Client: How does a nanobody grip a site where an exposed strand runs beside a helix? It has to satisfy polar backbone groups while covering greasy side chains.

Consultant: That is the problem on this ACT domain-containing protein from Xanthobacteraceae. All structures and outcomes here are computed, with binding changes judged from a predicted interface and never measured at the bench.

Client: Here is the target: MAYRLRLEVHGVEAAIRALDLLHRLDVAMLELETARRDDGFLVHLSYEATGQDAARHIAVRIGQIVGVKTVELVPFPPRDDALPPAAAPTAALSARC

And the starting nanobody: QVQLQESGGGLVQPGGSLRLSCAASGRLSSSDNMSWFRQAPGKEREFVAVASRGNRLLFYADSVQGRFTVSRDDAKNTVYLQMNSLKPEDTAVYYCAIVRNILYPEKPDYWGQGTQVTVSA

Consultant: Numbering is sequential along each chain, with no antibody scheme. The nanobody's CDR2 pairs with the target strand at Val71 and Leu73, while CDR3 meets the helix around Val60. Each design modifies the best so far, the parent.

Client: What about R56H+L103Y+P105E? Binder Arg56 in CDR2 hydrogen-bonds to the backbone of target Gly63, Val68 and Val71. In CDR3, Leu103 touches target Arg56, His57 and Val60, and Pro105 touches that same arginine.

Consultant: It ranks lower, with no reliable pose. Both loops change together, so no single substitution can be blamed.

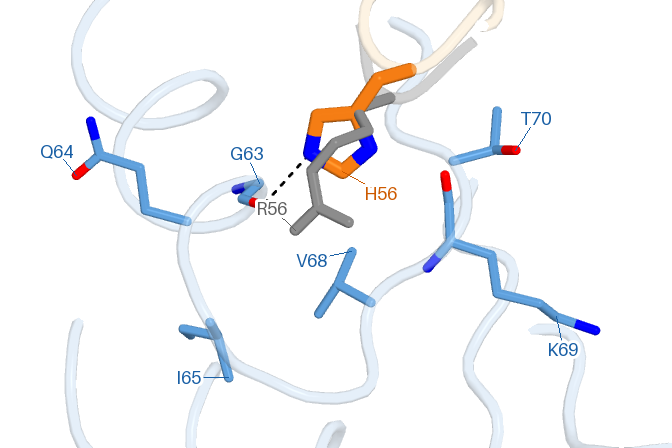
R56H near target Gly63 and Val68, with the old side chain gray, the new one orange and target residues blue. In every panel, a dashed line is a polar contact in that particular model; the discussion ignores those that don't recur across predictions.

Client: And R56S+F59Y? Besides that binder arginine, it replaces CDR2's Phe59, which rests on target Arg56, Ala59 and Leu73.

Consultant: This ranks far lower, and its placement is uncertain. Serine lacks arginine's reach, and tyrosine may push a hydroxyl into a nonpolar spot.

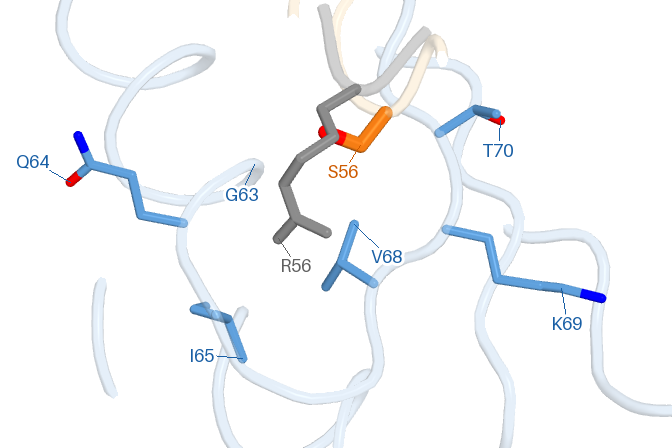
R56S beside target Gly63, Val68 and Thr70.

Client: R56V+L58V+I102Y again replaces binder Arg56. CDR2's Leu58 pairs with target Val71 and Leu73 and lies against Thr70 and Glu72; CDR3's Ile102 grazes target Val60.

Consultant: Far lower, without a trustworthy pose. Valine generally suits strands, so the cause is unclear.

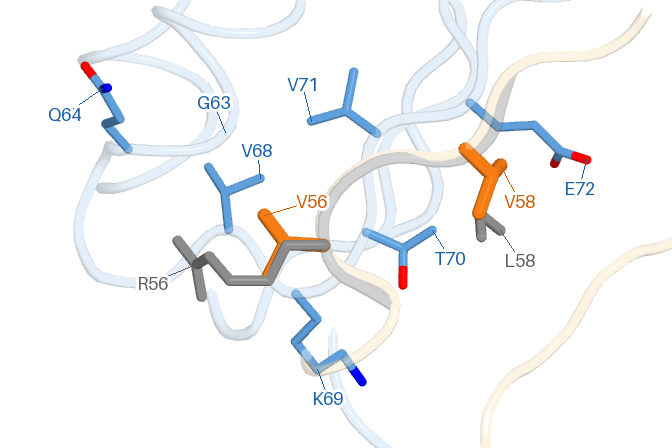
R56V+L58V laid onto the parent's pose, by target Gly63, Thr70 and Glu72.

Client: What of L58H+F59D+L103V? Binder Leu58 lies on the target strand, Phe59 spans strand and helix, and Leu103 covers the helix.

Consultant: It too ranks far lower, with no dependable arrangement. Burying aspartate's charge where a ring sat could be costly, though the other substitutions may contribute.

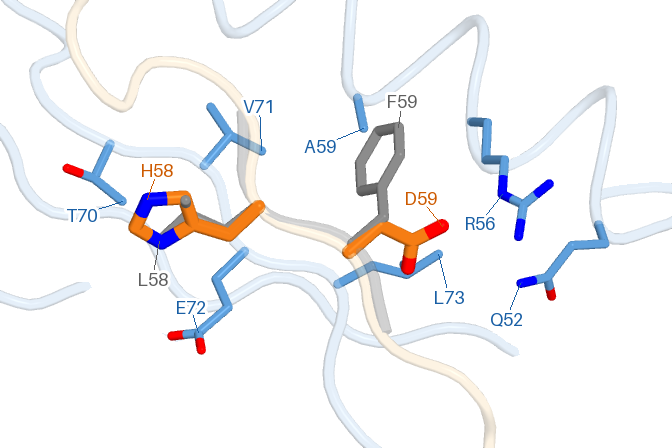
F59D+L58H laid onto the parent's pose, near target Ala59, Glu72 and Leu73.

Client: And R56I alone, replacing the binder side chain that reaches target Gly63 and Val68?

Consultant: That ranks far higher and becomes the parent. The pose shifts, and Ile56 lies against target Gly63 while keeping the backbone pairing with Val71. Nonpolar contact apparently can replace arginine's hydrogen bonds here.

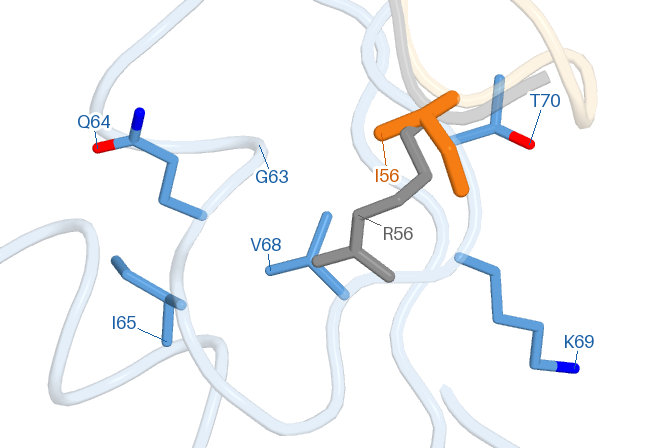
R56I near target Gly63, Val68 and Lys69.

Client: How about L57F+I102L? CDR2's Leu57 sits on target Val60 and Val71, and binder Ile102 brushes target Arg56 and Val60.

Consultant: The pair ranks far lower and yields no convincing pose. Both side chains stay hydrophobic, so shape may be the difficulty.

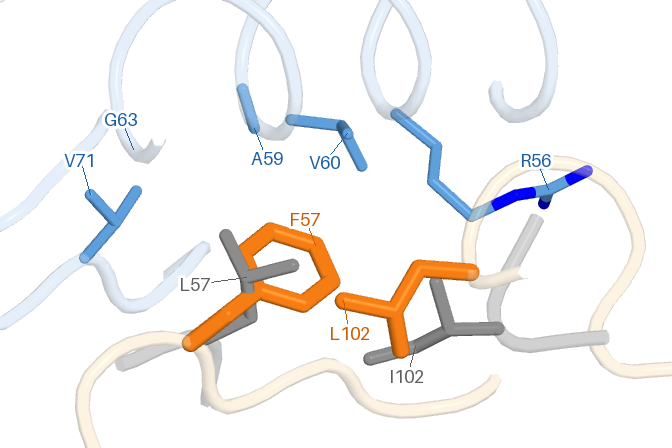
L57F+I102L around target Arg56, Val60 and Val71.

Client: L58F enlarges the binder leucine lying over target Thr70 and Glu72. What happens?

Consultant: It ranks lower. The ring keeps those contacts and the strand pairing, and binder Leu57 gains target Ala59. However, binder Asn55 loses its hydrogen bond to target Thr70, and binder Asp62 leaves target Pro75. The bulk may unsettle its neighbors.

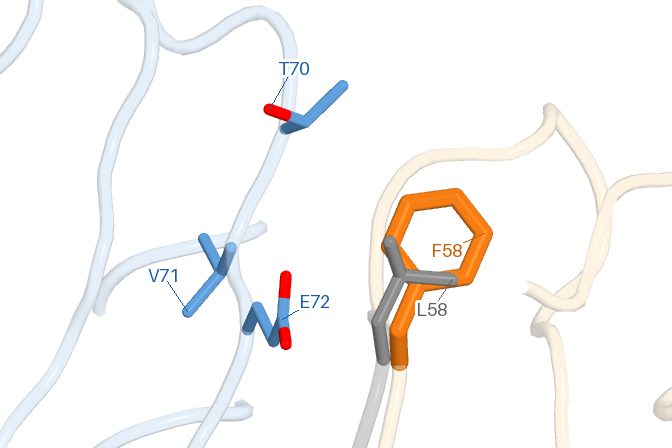
L58F over target Thr70, Val71 and Glu72.

Client: And L57F by itself, at the binder's contact with target Val60 and Val71?

Consultant: Far lower, with no clear docking. In this parent the ring alone is enough to do harm, perhaps through crowding.

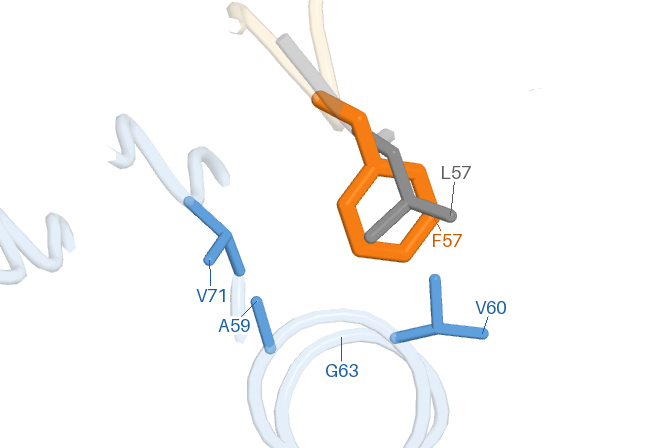
L57F beside target Ala59, Val60 and Val71.

Client: Consider I56R+L57F+P108A. Binder Ile56 touches target Gly63, Leu57 touches Val60 and Val71, and CDR3's Pro108 has no lasting target contact.

Consultant: This ranks higher and is the new parent. Binder Arg56 regains its bonds to target Gly63 and Val68, and Phe57 covers Val60, Gly63 and Val71. Framework Asp62 leaves target Pro75 and hydrogen-bonds to Tyr3 and Gln52, while contacts with target Thr70 fade. The ring evidently depends on its context, probably binder Arg56, although an indirect effect of Ala108 remains possible.

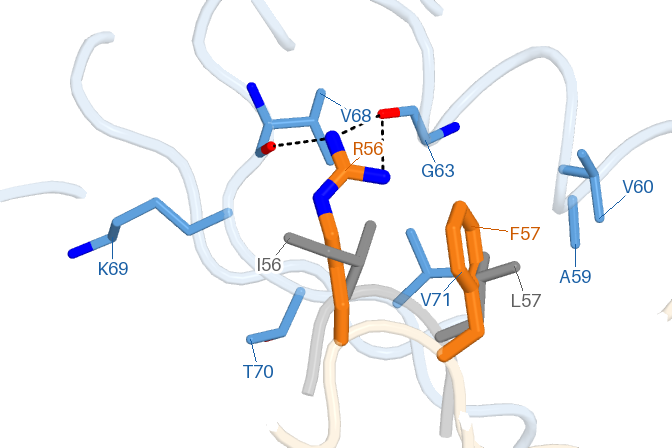
I56R+L57F near target Val60, Gly63, Val68 and Val71.

Client: What about F57P+I102N+L103T? Binder Phe57 bridges helix and strand, Ile102 has a backbone hydrogen bond with target Arg56, and Leu103 covers target Arg56, His57 and Val60.

Consultant: The ranking falls far lower, and no pose is credible. Proline can disrupt a strand, and the two polar replacements offer less hydrophobic cover; either could matter.

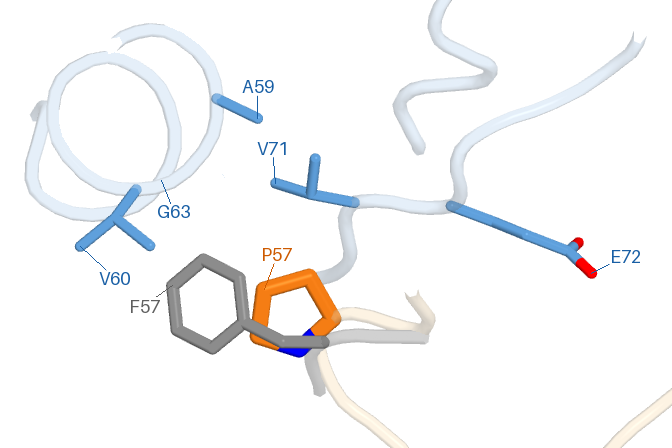
F57P laid onto the parent's pose, by target Val60, Gly63 and Val71.

Client: And F57L, reverting the binder ring on target Val60, Gly63 and Val71?

Consultant: It ranks far lower. Leucine keeps both valines but misses Gly63, and binder Asp62 loses target Tyr3 and Gln52. Binder Asn55 regains its bond to target Thr70 and binder Glu106 forms a salt bridge with target Arg56, apparently without compensating. In this background, the ring seems to seat the loop better.

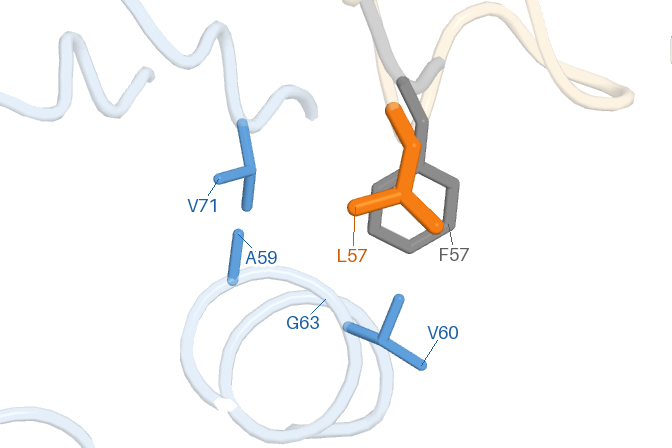
F57L near target Val60, Gly63 and Val71.

Client: S52A+I102L changes CDR2's Ser52, which has no steady partner on the target, and binder Ile102, with its backbone bond to target Arg56. How does it fare?

Consultant: Far higher, so it becomes the parent. Leu102 keeps that bond and adds contact with target Val60, while Ala52 makes no regular contact. Binder Phe57 trades target Gly63 for Ala59, and binder Phe59 trades Val60 for Ala55. In the framework, Gln65 gains a hydrogen bond to target Val74 and Tyr60 loses one to Glu72. Better helix packing is plausible, but neither substitution is isolated.

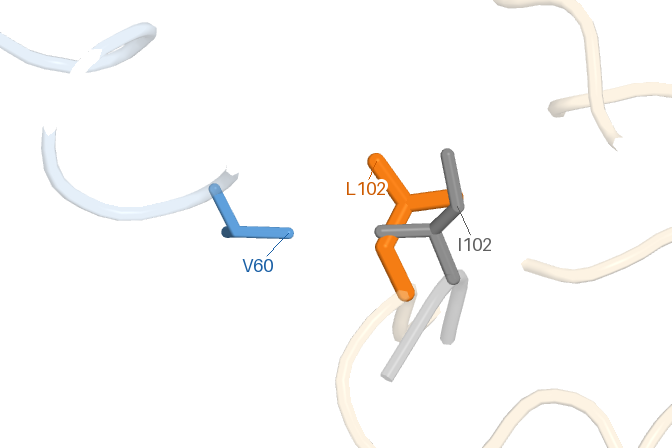
I102L beside target Val60.

Client: And R56N+F59P? Binder Arg56 now pairs only with target Val71, and Phe59 contacts target Ala55, Arg56, Ala59 and Leu73.

Consultant: That design ranks far lower, its pose unresolved. Proline removes the ring and constrains the backbone beside the paired strand, though asparagine may share the blame.

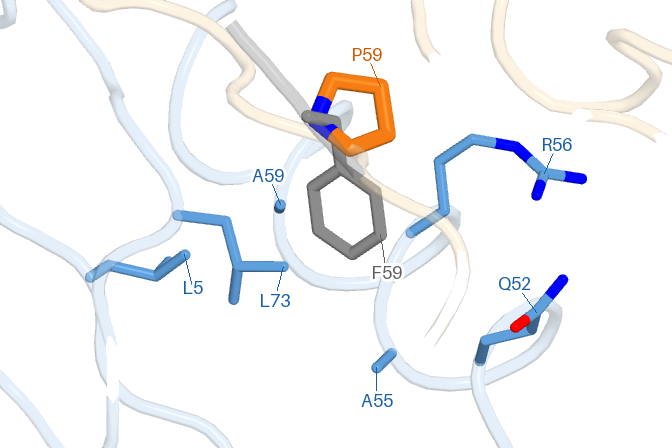
F59P laid onto the parent's pose, among target Ala55, Arg56, Ala59 and Leu73.

Client: What does P105G do, where the binder's proline leans on target Arg56?

Consultant: The ranking is about the same, and the parent stays. Glycine only skims that arginine, and binder Gln65 loses target Pro75, suggesting that both contacts are peripheral.

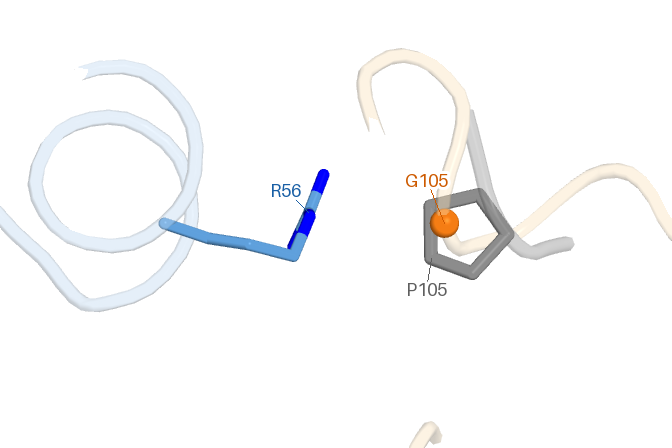
P105G beside target Arg56.

Client: And L58F in this parent, where binder Leu58 pairs with target Val71 and Leu73 and touches Glu72?

Consultant: It ranks far lower, with no secure placement. That makes two backgrounds in which this strand position seems to dislike the larger ring.

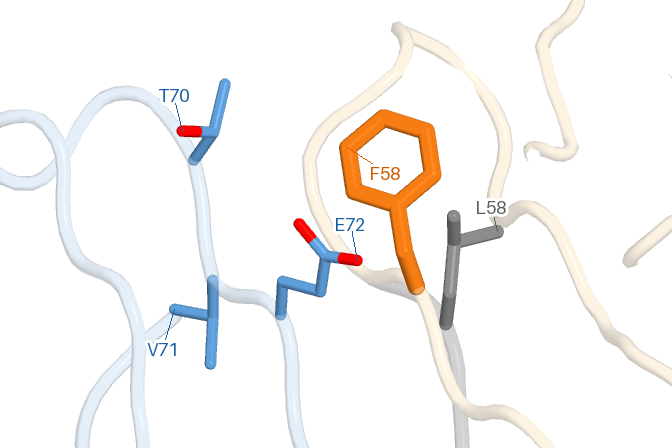
L58F against target Thr70, Val71 and Glu72.

Client: How about A52G+F57Y+L102I? Binder Ala52 has no steady target contact, Phe57 covers target Ala59, Val60 and Val71, and Leu102 meets target Arg56 and Val60.

Consultant: This ranks far lower. Tyr57 keeps target Val71 and gains Gly63 but leaves Ala59 and Val60, and binder Phe59 slips off target Ala55 and Leu73 toward Val60 and Val71. Ile102 retains leucine's contacts. The hydroxyl may displace the ring, or Gly52 may loosen the loop.

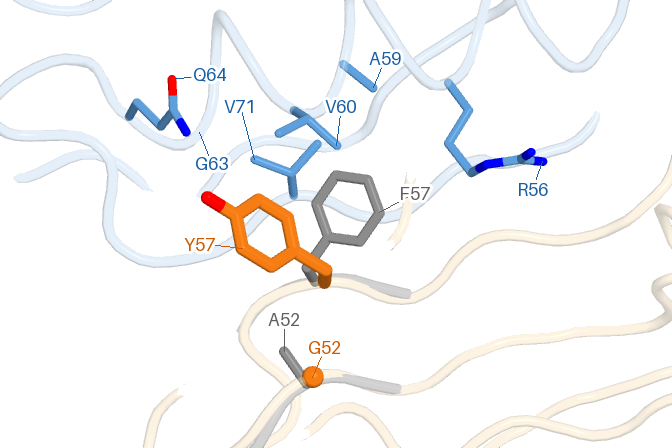
F57Y+A52G near target Ala59, Val60, Gly63 and Val71.

Client: Which design is best overall?

Consultant: The one carrying S52A+L57F+I102L+P108A relative to the start. It ranks far higher than the starting nanobody, and its predicted interface is confident.

Its sequence is: QVQLQESGGGLVQPGGSLRLSCAASGRLSSSDNMSWFRQAPGKEREFVAVAARGNRFLFYADSVQGRFTVSRDDAKNTVYLQMNSLKPEDTAVYYCAIVRNLLYPEKADYWGQGTQVTVSA

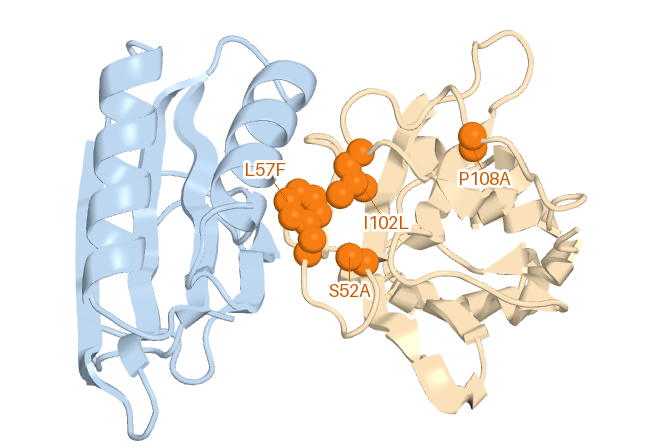
The whole final complex, with the target pale blue, the binder pale orange and side chains that differ from the start as orange spheres.

Client: So what does this target want from a binder?

Consultant: The predictions favor a CDR2 strand whose positions 56 and 58 pair with target Val71 and Leu73, with leucine rather than phenylalanine at 58. They favor phenylalanines at binder 57 and 59, covering the nonpolar surface between that strand and the helix at target Ala55, Ala59 and Val60. Binder positions 56 and 57 are best chosen together: isoleucine suits Leu57, whereas Phe57 succeeds only in designs with Arg56 and Ala108.

In CDR3, leucines at 102 and 103 cover target Val60, with the former arriving alongside Ala52, while position 105 tolerates glycine. Framework Asp62 and Gln65 supply hydrogen bonds to target Tyr3, Gln52 and Val74. Designs with proline or added polarity at binder 57 or 59 all rank far lower, so these are best avoided, though each comes with other substitutions.